Fitting a helix to a ProQ/FinO domain

How does a small protein hold on to a surface crowded with lysine and arginine? These side chains end in positive charges, yet their stems are greasy, and here they lie among a few acids and hydrophobic residues. Our target is a ProQ/FinO domain-containing protein from Enterobacterales, and our binder is a 78-residue miniprotein that meets it with its second helix. Every structure and outcome here is a model's prediction, with no laboratory measurement behind it.

The target: MHPADAVQTLSTHWPGLFAGDQLRPLAIGVMEQLFADAERRALPLSNKVIRRCLKTLTRTETYLSSLTAGVACYNADGSVESLIPPERERAATAKLAWVRADKLKKQAAKTAATDEKKEH

The starting binder: SQKIIKKAKKDFQKIKKKNEKIGRKIIQKLKQKEAEGILTADETKVKIFQAKLDYMGIIDNADDEMEAKVEKARRASQ

Modelled complex:
Amino acid sequence: MHPADAVQTLSTHWPGLFAGDQLRPLAIGVMEQLFADAERRALPLSNKVIRRCLKTLTRTETYLSSLTAGVACYNADGSVESLIPPERERAATAKLAWVRADKLKKQAAKTAATDEKKEH
Amino acid sequence: SQKIIKKAKKDFQKIKKKNEKIGRKIIQKLKQKEAEGILTADETKVKIFQAKLDYMGIIDNADDEMEAKVEKARRASQ
Repeated sequence: MHPADAVQTLSTHWPGLFAGDQLRPLAIGVMEQLFADAERRALPLSNKVIRRCLKTLTRTETYLSSLTAGVACYNADGSVESLIPPERERAATAKLAWVRADKLKKQAAKTAATDEKKEH
Repeated sequence: SQKIIKKAKKDFQKIKKKNEKIGRKIIQKLKQKEAEGILTADETKVKIFQAKLDYMGIIDNADDEMEAKVEKARRASQ
């Protein structure tokens, strides 16, 4: 899923989660809030689409870099849930490194692939 | 084509059940690490959120493949 499509999909129904096109830092429980709100409002969105949007946007380098200690994180309704603690910033930094490393592994795997590995 | 549809749905259910079991085991391990003091509560919640996106993503992709097979089989029976 392209990030712009994920932004369009989520911001249409939950504009309070966005500052322009940038997803604001999310409350940890936001995924379940989105599922419940979509069901309650009978929105034309499946939980599958919501999960794909969240996976696309929360694994971008810009989003992960925004998770800084002391910054607000947000509920689905746009209210502040809490301030990001230092351990959440550390987790985001580790995830960012993992995202960068995974890109390199996938690129290397494409160039190193063999028929033998394709069989299994 | 009814036989093809039933097989596609059965194959999807196998993938779903397998990945739900994997997901439950991962989440159980994360909660155990939290209880042991290895992870903080917030670290655990972040890791659970990411784990859910991973294993449910596999199920979501399998669901799309199943729906495509069902749709193809329904068209072929016309």

Each design is made from the working design, the best so far, and compared with it. Changes are always to the binder, on that second helix unless noted.

We begin with V46->I and D54->K. V46 rests against the target's R88, and D54 forms a salt bridge with its R59. Predicted affinity falls. I46 reaches the target's E87 as well, but K54 finds no steady partner, and neighboring contacts fade. Facing an arginine with another positive charge is the likelier culprit, though the two changes come together.

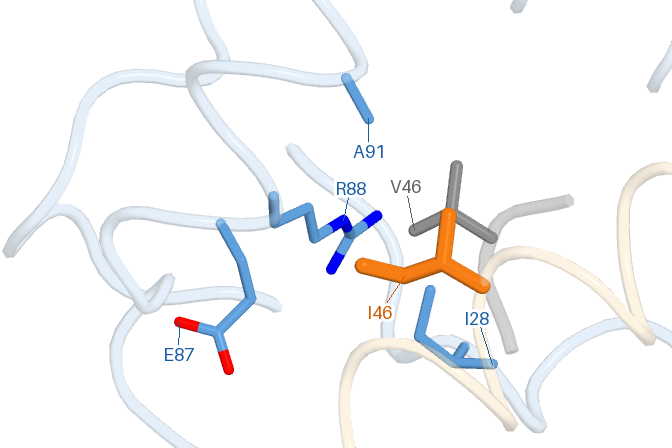
V46->I near target I28, E87, R88 and A91, with the old side chain gray, the new one orange and target residues blue, as in all close-ups. In every panel, a dashed line is a polar contact in that particular model; the discussion ignores those that don't recur across predictions.

Next is Q50->E, where the glutamine hydrogen-bonds to the target's R59. The change is predicted to be beneficial. Glutamate makes salt bridges to both R59 and K95 of the target, so the gain probably comes from adding a complementary charge in nearly the same shape. This becomes the working design.

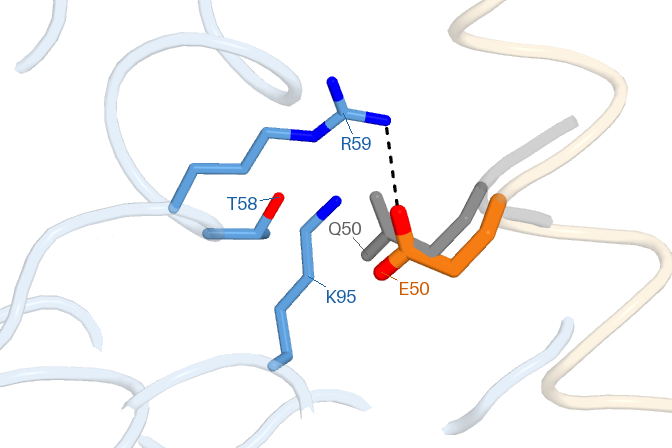
Q50->E with target T58, R59 and K95.

L53->Q alters a leucine lying against the target's K55. The model finds this design far less likely to bind. Glutamine only grazes target M31, K55 and R59, and the binder's E50 loses its bridge to R59. A polar amide seems a poor substitute for leucine along the lysine's greasy stem.

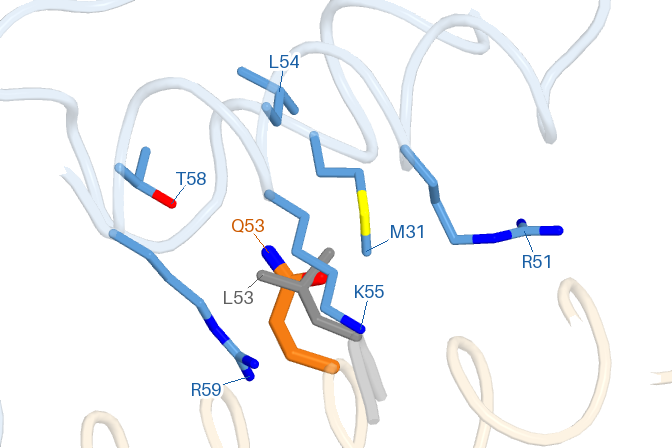
L53->Q among target M31, K55 and R59.

Now take N61->K with D64->S. N61 hydrogen-bonds to the target's R52, while D64 bridges its K48 and R52. Predicted affinity drops sharply. K61 has no lasting contact, and S64 keeps just a hydrogen bond to K48. Adding a positive charge and removing a negative one could each weaken the hold on this basic patch.

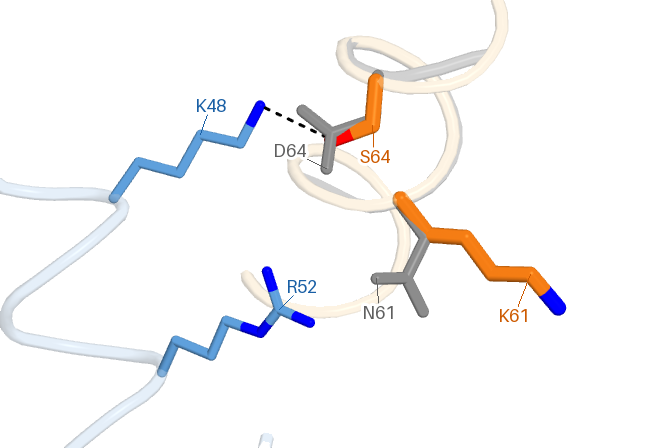
N61->K and D64->S beside target K48 and R52.

The next design combines E43->R and D54->V. E43 sits against the target's E87, and D54 pairs with its R59. These changes are expected to hurt badly. R43 merely brushes target E87 and A91, V54 hardly meets R59, and the binder's E50 also lets go of R59. Losing D54 is a plausible cause, shared with the first design but isolated in neither.

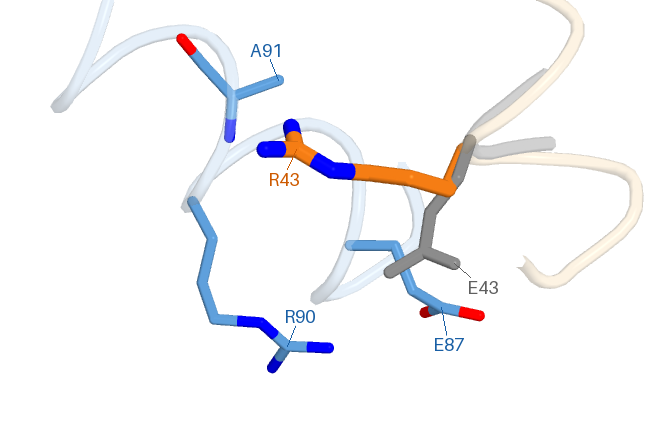
E43->R near target E87, R90 and A91.

D63->P replaces an aspartate that bridges to the target's K48. It is predicted to be strongly deleterious, and the model cannot place the binder with confidence. Proline removes the charge and lacks the backbone hydrogen a helix needs, so it may damage both contact and scaffold.

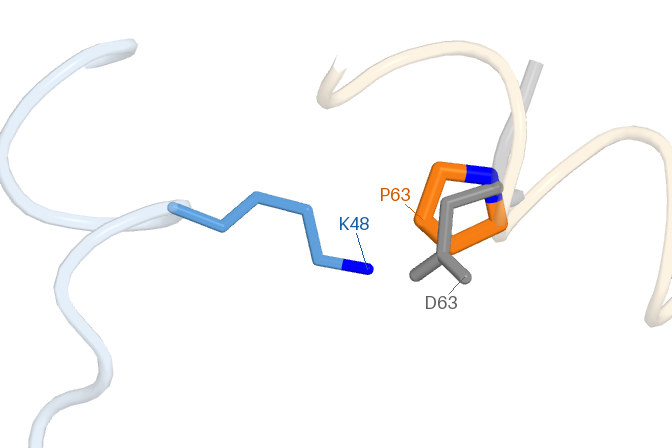
D63->P beside target K48, overlaid on the earlier design's pose.

Consider K52->R with D60->E. The binder's K52 touches target M31 and bridges E32, while D60 lies against target K48, bridges R51 and makes a backbone hydrogen bond with R52. Predicted affinity plunges, and no reliable pose emerges. Both charges are preserved, so side-chain length or shape may matter, but there are no contacts to show which change is responsible.

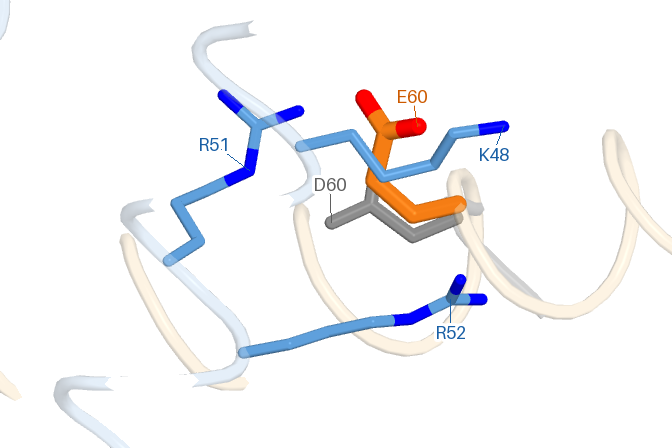
D60->E with target K48, R51 and R52, overlaid on the earlier design's pose.

K52->F and L53->F put rings where the binder meets target M31 and E32 through its lysine, and K55 through its leucine. By the model, binding becomes much less likely. F52 lies against target M31 and R51, without the bridge to E32, and F53 against target M31, L54 and K55. These contacts don't explain the drop, though two adjacent rings may fit awkwardly.

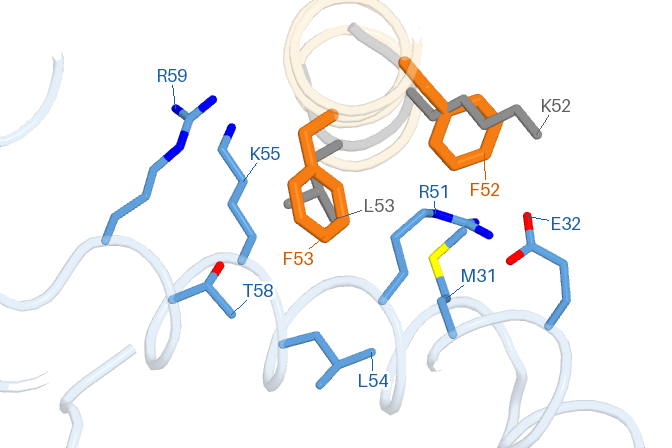
K52->F and L53->F near target M31, E32, R51, L54 and K55.

D63->E lengthens the acid paired with the target's K48. This is predicted to be neutral. The bridge survives and the binder's E67 joins in, suggesting that the flexible lysine accepts either length. We keep D63.

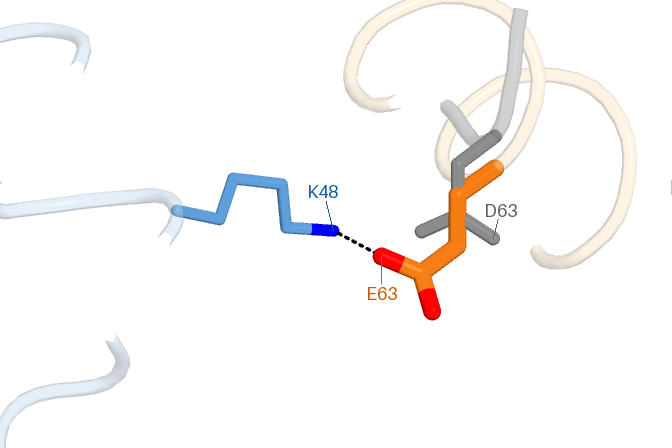
D63->E beside target K48.

Then come E50->Q and D64->E, altering the acids that bridge target R59 and K95, and target K48 and R52, respectively. The pair is expected to hurt greatly, and the binder's placement becomes uncertain. Since the starting design docks with Q50, suspicion falls on the longer acid at 64, on top of the lost charge at 50.

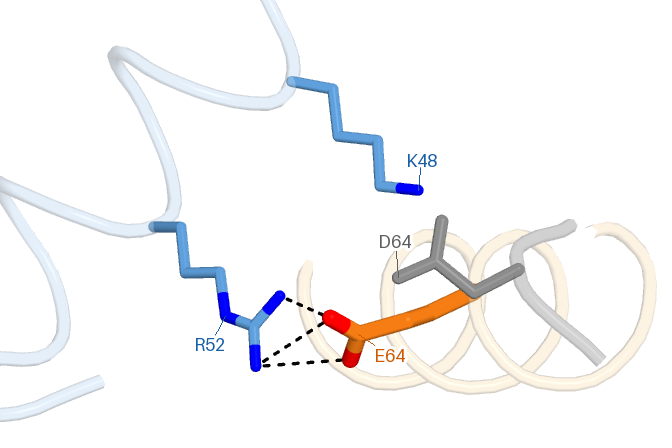
D64->E with target K48 and R52.

V46->M changes the valine resting on the target's R88. Predicted affinity holds steady. Methionine keeps that contact and reaches target I28, apparently too little to matter, so V46 stays.

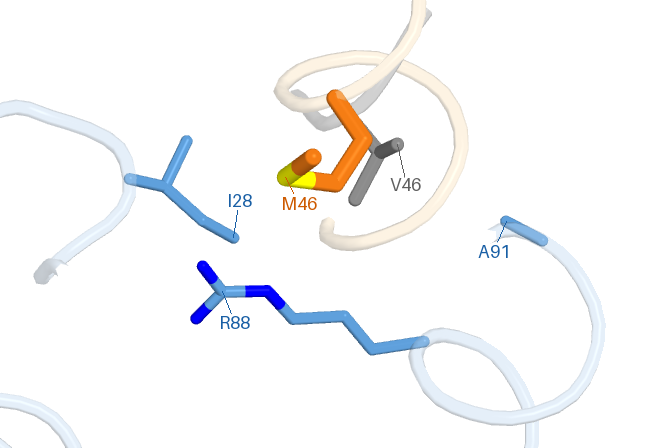
V46->M near target I28, R88 and A91.

With M56->L we alter a methionine lying along the target's R51. The model sees about the same chance of binding. Leucine covers the same arginine, so either hydrophobic side chain seems to serve, and we retain M56.

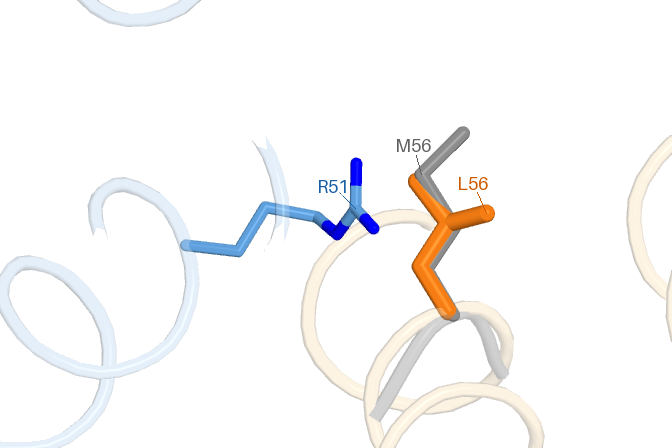
M56->L against target R51.

Now we pair D42->V with K52->L. D42 touches the target's P85 and sits near the like charge of E87, while K52 meets target M31 and E32. Predicted affinity rises. V42 nestles against target P85, E87 and R88, and L52 keeps M31 while giving up the salt bridge. Relief of charge repulsion and better hydrophobic packing could each contribute. Both changes enter the working design.

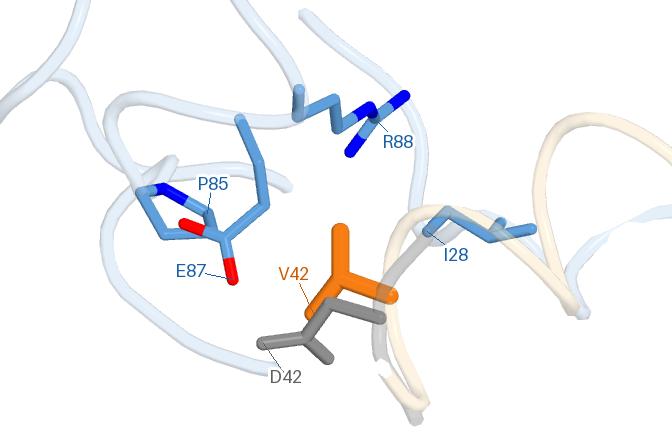
D42->V among target I28, P85, E87 and R88.

D60->F and D64->E revisit the acids that together engage the target's K48, R51 and R52. The result is predicted to be severely deleterious. F60 lies against target N47, K48 and R51, E64 bridges only K48, and contacts shift along the helix. The likely cost is the lost bridges to both arginines, which the added packing does not repay.

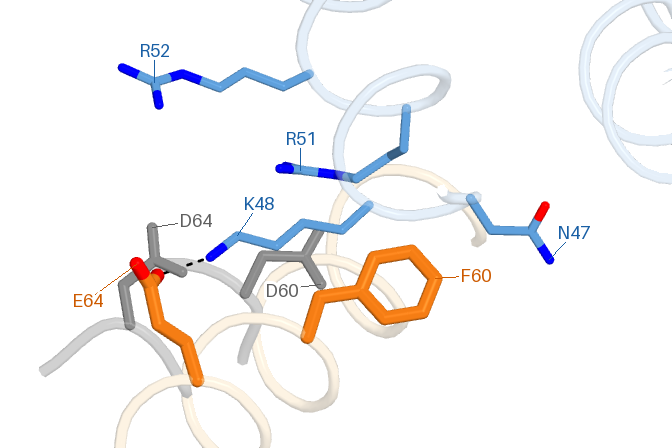
D60->F and D64->E with target N47, K48, R51 and R52.

F12->Y, on the first helix, alters a residue with no steady target contact, and V42->Y alters the valine against target P85, E87 and R88. Predicted affinity is essentially unchanged. Y12 still finds no partner, while Y42 touches target I28 and P85 and hydrogen-bonds to R88. There seems to be room for a ring at 42, but neither change is kept.

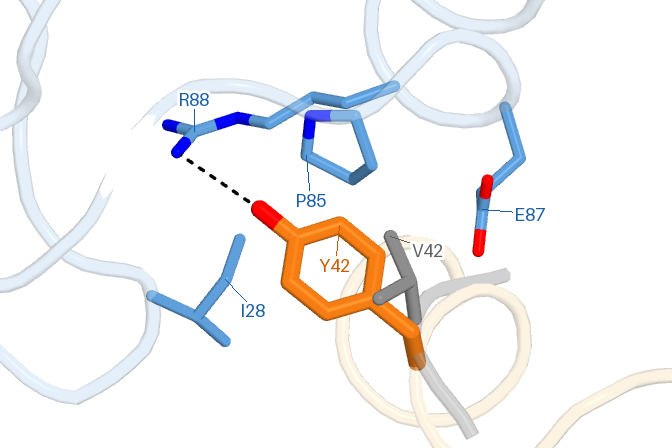
V42->Y near target I28, P85, E87 and R88.

Next, E50->W and L52->Y replace the acid bridging target R59 and K95 and the leucine on target M31. Together they are predicted to be neutral. W50 lies against target L64, A91 and K95, with a backbone hydrogen bond to R59, while Y52 touches target M31 and hydrogen-bonds to R51. New packing may offset the lost salt bridges. The working design stands.

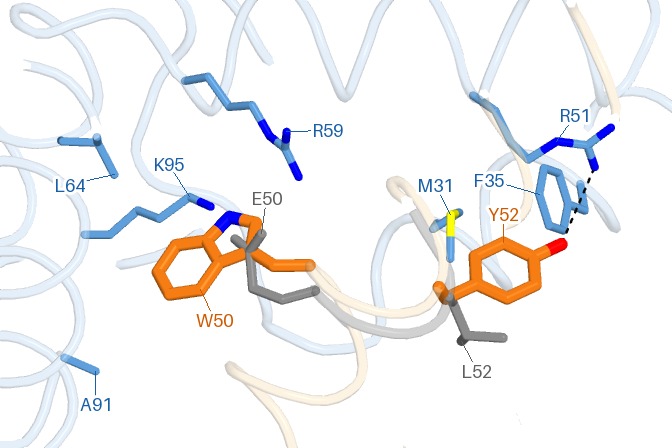
E50->W and L52->Y with target M31, R51, R59, L64, A91 and K95.

K45->Q alters a lysine leaning on the target's I28. It is expected neither to help nor to hurt. Glutamine makes the same contact, which presumably depends on the stem more than the charge, and K45 remains.

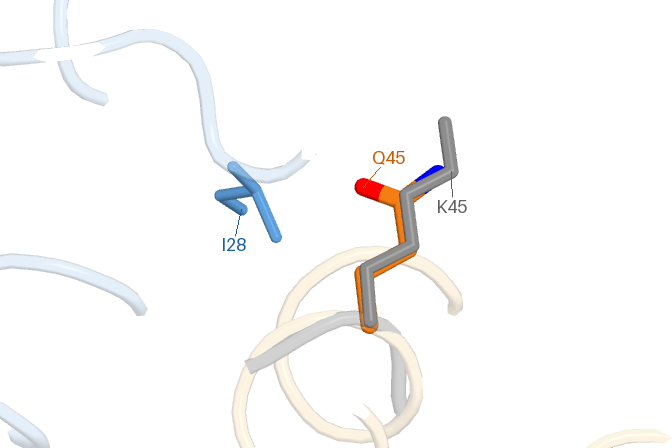
K45->Q beside target I28.

The best design overall carries D42->V, Q50->E and K52->L. Its interface is confidently modelled, and it is predicted to be far more likely to bind than the start.

Its sequence: SQKIIKKAKKDFQKIKKKNEKIGRKIIQKLKQKEAEGILTAVETKVKIFEALLDYMGIIDNADDEMEAKVEKARRASQ

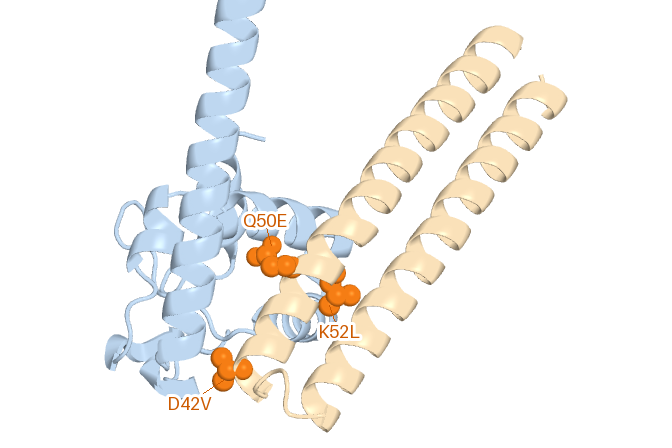
The final complex, with the target pale blue, the binder pale orange and the side chains that differ from the start as orange spheres.

So what does this target want? The predictions favor a helix that answers its basic patches with acids. Binder D60, D63 and D64, assisted by N61, hold target K48, R51 and R52, while binder E50 and D54 hold target R59, with E50 also reaching K95. Either acid serves at 63, but aspartate looks safer at 60 and 64, although those positions are only changed in combination.

Elsewhere the predictions favor hydrophobic contact: binder L53 on target K55, methionine or leucine at 56 on target R51, leucine at 52 on target M31, and an uncharged residue at 42 by target P85 and E87. Binder positions 45 and 46 appear tolerant, and tryptophan at 50 is acceptable alongside tyrosine at 52. The model argues against glutamine at 53 and proline at 63 and, on evidence from paired changes, against phenylalanines at both 52 and 53, stripping acids from 54, 60 or 64, or pointing lysines at the target's arginines.